The target was a DUF1652 domain-containing protein from Pseudomonas.

Target sequence: MTHFTRGEIEALLQHNHPGFRFNCCRQLDGCYAISLRHPSQGRAPTTVVGISGEELCTAEQVESLGQELIRTYAAA

Starting minibinder sequence: GFRFSPNVSVAIRDGRLPIRAGEARAHWVPERRRWVIHAASREDFRLALDALRRVRASGEVTSPRDLDILDRAIIGYESLLLQ

This is the structural model for those sequences.
């Protein structure tokens, strides 16, 4: 099964959530790290690591993660 | 100020414990079984990472699965600080 690249994941999240800024990078073990901030809000950025590429095989999975991250960011 | 919640093991089971370190926070997200850091600066990020290290050292996380998740999270966050 083909996994999205870090750039594709970042682009999907960014397109669906234009007010937020996402940064996605690939860790040494092949998992992803994603950070999220909102330039217009004063909340601290949210960072998560250890996301398996197998969790991000479809646009729907990427968006599900994105919404979870936004909820986590808002609750902070 | 750096603060731990005294109920880390309970919060991991119930999925809700922010660990605060100055303006930084670390907490468990049960739906994804992941640790998350909220930090606006490199120093706050390091303080939150140190909080996770102290949770690891406390012995309050006993499940092998949860220990593995915590250990991998610590390594992952350390890697991000090195960039």

All structures and binding outcomes described here were computed, and none was measured.

Round 1 made the substitution E31Y in a binder loop, and predicted affinity was essentially unchanged. The glutamate had sat near the like charge of target E68, whereas the tyrosine rested against that residue. Removing the apparent repulsion brought no net benefit, so the starting design remained the parent.

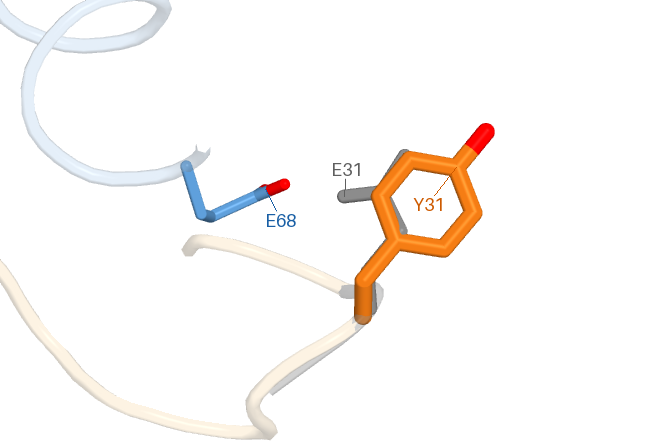
Close-up of E31Y beside target E68, with the old side chain in gray, the new one in orange and the target in blue. Only one of the repeated predictions is pictured each time, with dashes for its possible hydrogen bonds; the text counts only contacts that most of the models share.

Round 2 tried H38F/G76N, which gave much lower predicted affinity. On the binder's interface strand, H38 had hydrogen-bonded to target T46 and lain against T46, T72 and A76, while G76, on a binder helix, had grazed target Q27 and V49. The variant could not be placed reliably on the target. Either the lost hydrogen bond or crowding at position 76 could have been responsible.

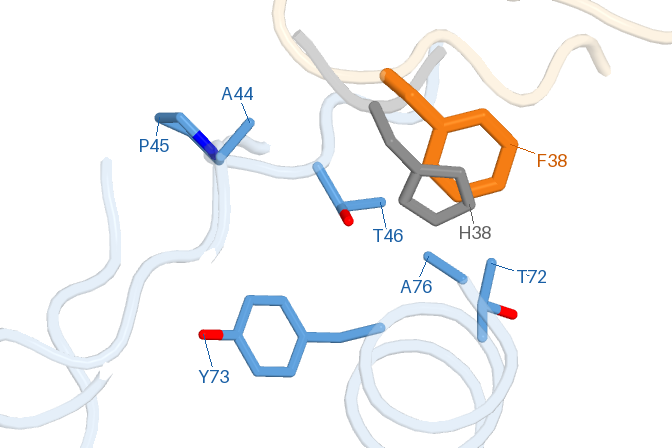
H38F is shown with target T46, T72, A76 and their neighbors.

With R32Q/R34M in round 3, predicted affinity was also far lower. Binder R32 had hydrogen-bonded to target S64 and touched L65 and E68. Binder R34 had covered target V48 and I51, hydrogen-bonded to the G50 backbone and formed a salt bridge with E55. No dependable binding arrangement emerged without these arginines, suggesting that this acidic patch favored positive charge.

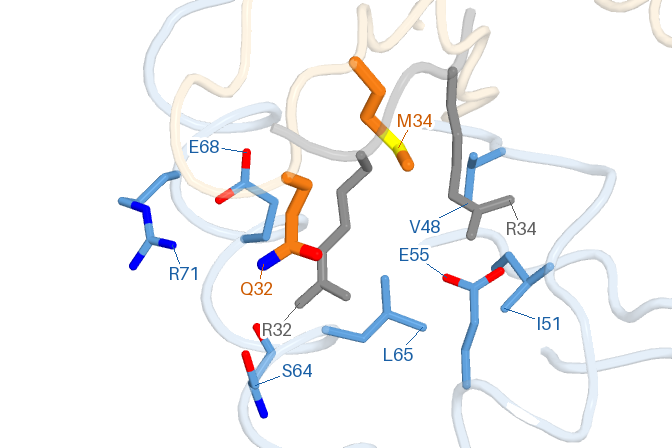
R32Q/R34M is laid onto the parent's pose, near target V48, I51, E55, S64, L65 and E68.

Round 4 introduced R13E, and predicted affinity was much higher. Neither residue at this loop position made a lasting contact with the target. Elsewhere, binder R32 and R34 gained salt bridges with target E68, binder W35 gained a backbone hydrogen bond with target V49, and binder E31 no longer sat near E68. The charge reversal presumably acted indirectly, though the contacts did not show how. This variant became the parent.

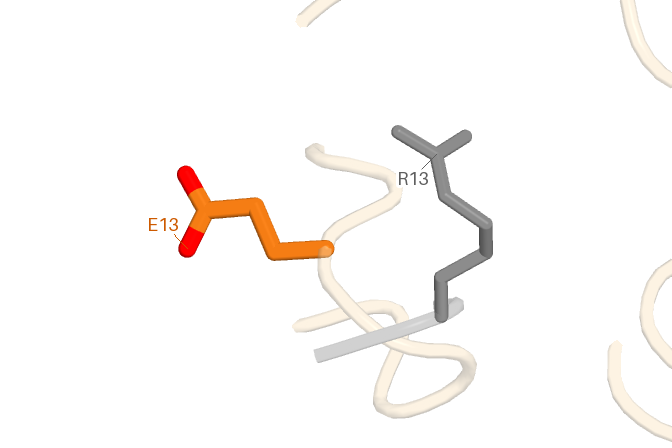
R13E is shown with the old binder laid onto the new pose and no target residue near enough to draw.

S79L, in round 5, left predicted affinity much lower. From the binder helix, the serine had leaned on target Q27 and hydrogen-bonded to the L28 backbone. Leucine touched both residues but had no hydroxyl to make that bond, and binder W35 and I37 lost contact with target V49. Hydrophobic bulk seemed a poor exchange for a small polar anchor.

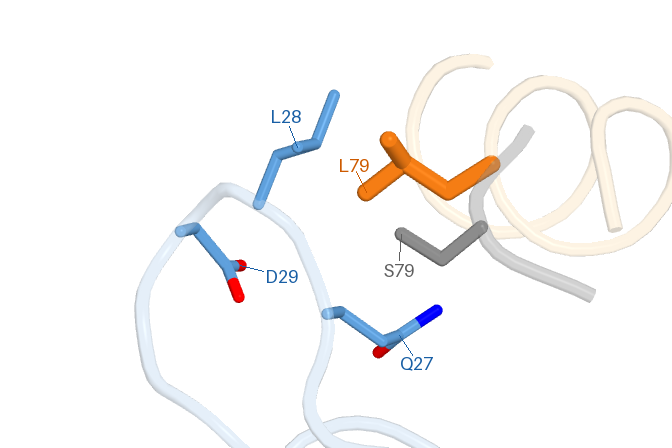
S79L is shown beside target Q27, L28 and D29.

Round 6 tested R33G, and predicted affinity came out far lower. The arginine had only brushed target G50, so its direct contact explained little. Glycine may have loosened the binder's interface strand, which would fit the loss of more distant contacts, from binder I75 to target L28 and from binder Q83 to target N23.

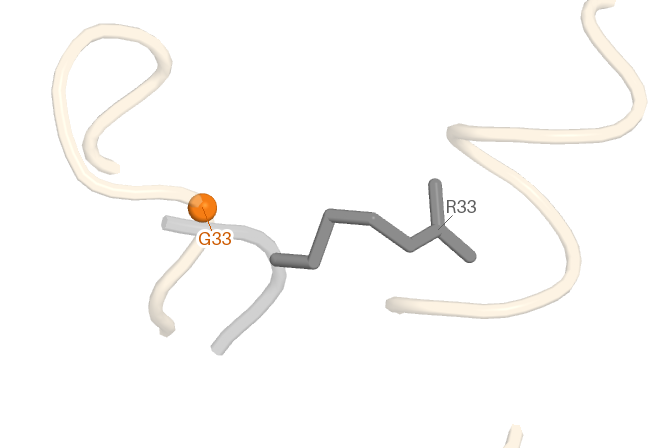
R33G is shown with no target residue close enough to draw.

The G76V/S79A pair in round 7 had lower predicted affinity. Binder V76 sat more firmly against target V49 than glycine had, but binder W35 and I37 lost their packing there. Binder A79 only skimmed target Q27 and gave up the bond to the L28 backbone. That loss echoed round 5, although either substitution could have carried the cost.

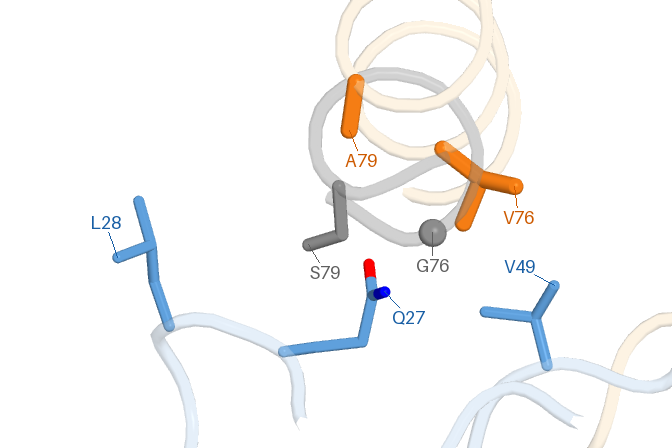
G76V/S79A is shown with target Q27, L28 and V49.

Round 8 combined I75V/L80V, with little change in predicted affinity. Binder position 75 kept its contact with target D29 but lost L28. At position 80, leucine's packing against target T47 and V49 dwindled to light contacts, while binder I37 gained packing against T47. The helix appeared to tolerate these smaller hydrophobic residues, but they were not carried forward.

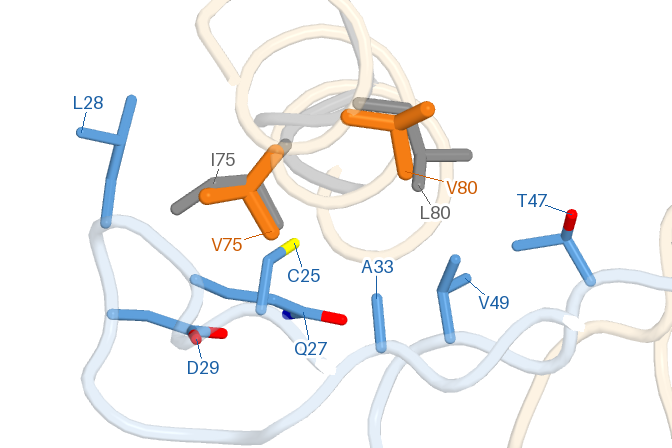
I75V/L80V is shown among target residues including L28, D29, T47 and V49.

For W35Y/L80H in round 9, predicted affinity was much lower. Binder Y35 preserved the tryptophan's backbone bond and packing with target V49. Binder H80, however, left target T47 and V49 and made only glancing contact with Q27 and A33. A polar ring in a largely hydrophobic site was the likelier cause, though it was not tested alone.

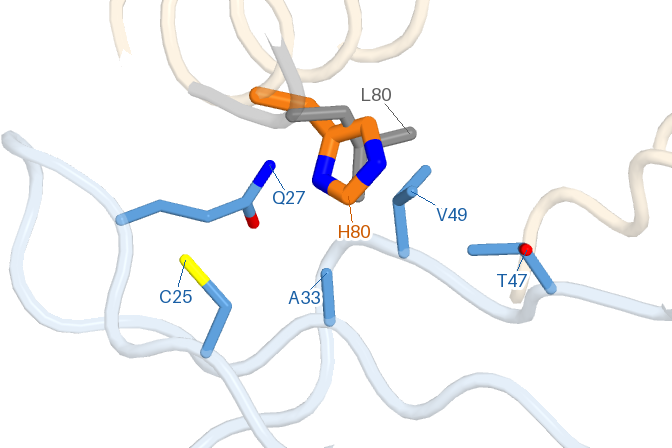
L80H is shown with target C25, Q27, A33, T47 and V49.

Round 10 brought I19V/W35L and a higher predicted affinity. Binder position 19 had no persistent target contact before or after. Binder L35 kept the backbone bond and packing with target V49, while binder I37 lost its contact there. The contacts did not explain the gain, and neither substitution could be credited separately. Both joined R13E in the new parent.

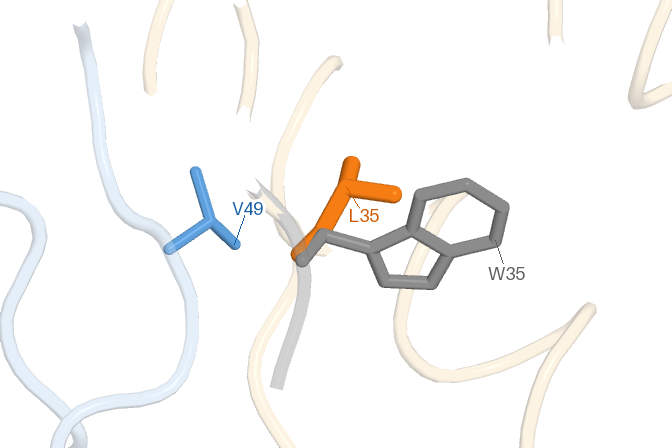
W35L is shown beside target V49.

After L35F/L80E in round 11, predicted affinity was far lower. Binder F35 lost both the backbone bond and the packing with target V49, merely grazing V48. Binder E80 still touched target T47 but no longer V49. Disrupted strand pairing and a charge beside a hydrophobic surface were both plausible causes. Ring size alone was less likely, since tryptophan and tyrosine had kept the pairing.

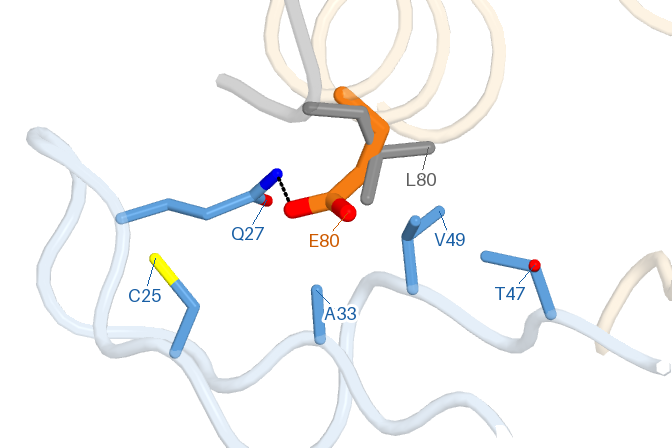
L80E is shown with target C25, Q27, A33, T47 and V49.

Round 12 made R34A, for which predicted affinity was much lower. Alanine retained contact with target I51 but lost V48 and the salt bridges to E55 and E68. Binder R32 picked up packing nearby, evidently too little to replace the reach and charge of R34.

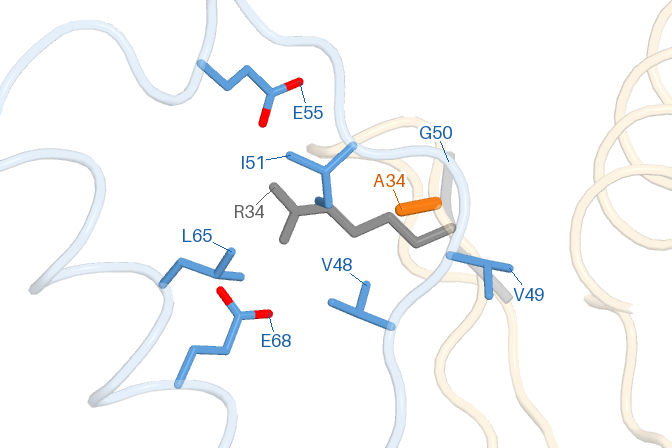
R34A is shown with target V48, I51, E55, E68 and their neighbors.

In round 13, S79D gave a much lower predicted affinity. Aspartate touched target L28 but lost the hydrogen bond to its backbone and the contact with Q27, and binder I75 came away from target L28 and D29. Like leucine and alanine, aspartate lacks a hydroxyl, so polarity alone seemed insufficient here.

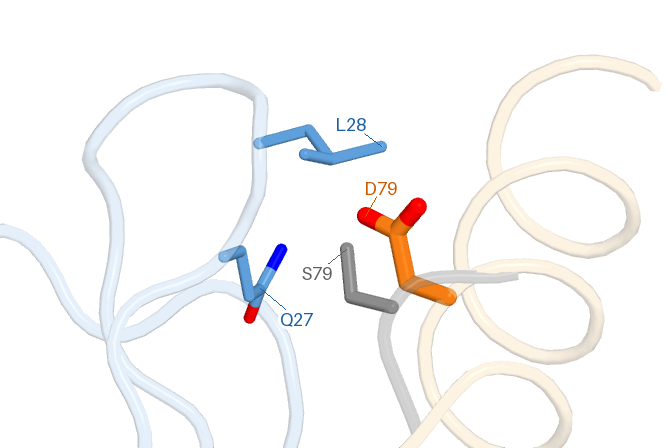
S79D is shown beside target Q27 and L28.

L82M followed in round 14, and predicted affinity held about level. Methionine lay against target L28 as leucine had, suggesting that either hydrophobic side chain could serve at this end of the binder helix. The parent kept its leucine.

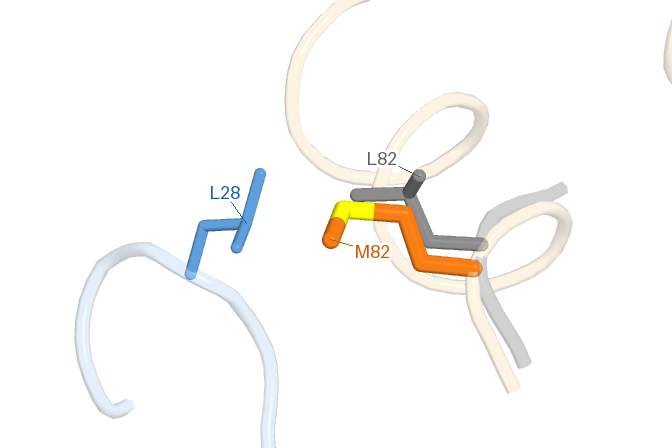
L82M is shown beside target L28.

Round 15 tried L35I, and predicted affinity was lower. Isoleucine kept the backbone bond with target V49 but lost leucine's side-chain contact with it. The binder shifted on the target, and its L80 also lost V49. Branching next to the backbone may have fitted this spot less well.

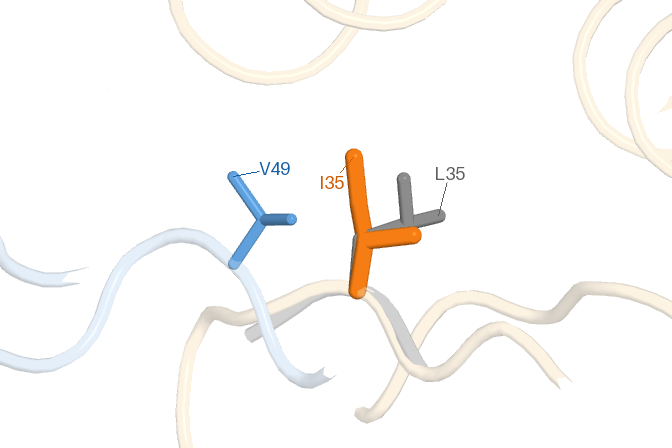
L35I is shown beside target V49.

With R34N in round 16, predicted affinity was lower than the parent's. Asparagine touched target V48 and G50 but lost I51 and the salt bridges to E55 and E68. The penalty was milder than alanine's, perhaps because contact with V48 survived, but neither short, neutral residue matched arginine.

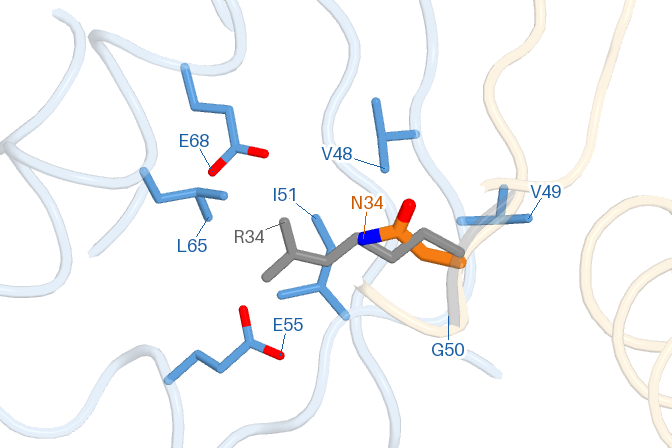
R34N is shown among target residues including V48, G50, I51, E55 and E68.

The best design was the parent from round 10, carrying R13E/I19V/W35L. Its interface was modelled with confidence, and its predicted affinity was much higher than that of the starting design.

Final sequence: GFRFSPNVSVAIEDGRLPVRAGEARAHWVPERRRLVIHAASREDFRLALDALRRVRASGEVTSPRDLDILDRAIIGYESLLLQ

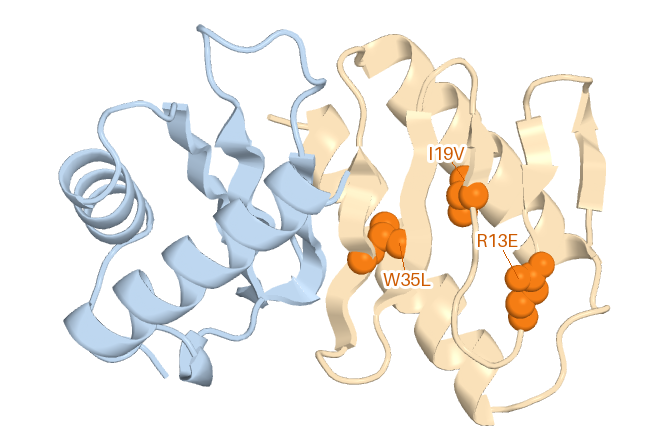
The whole final complex is shown with the target in pale blue, the binder in pale orange and the R13E/I19V/W35L side chains as orange spheres.

Overall, the predictions favored a binder that paired its backbone at positions 35, 37 and 39 with target V49, T47 and P45. They favored arginine at binder position 34, long enough to cover target V48 and I51 and charged to meet E55 and E68, with binder R32 sharing those salt bridges. On the helix, they preferred serine at 79 for the bond to the target L28 backbone, and accepted nonpolar side chains at 75, 80 and 82. Leucine suited position 35 better than isoleucine, and binder H38 against target T46 looked worth keeping, though it was changed only as part of a pair. Away from the interface, glutamate was strongly preferred to arginine at 13. The predictions argued against glycine at 33, short neutral residues at 34, loss of the hydroxyl at 79 and, less certainly, polar or charged residues at 80.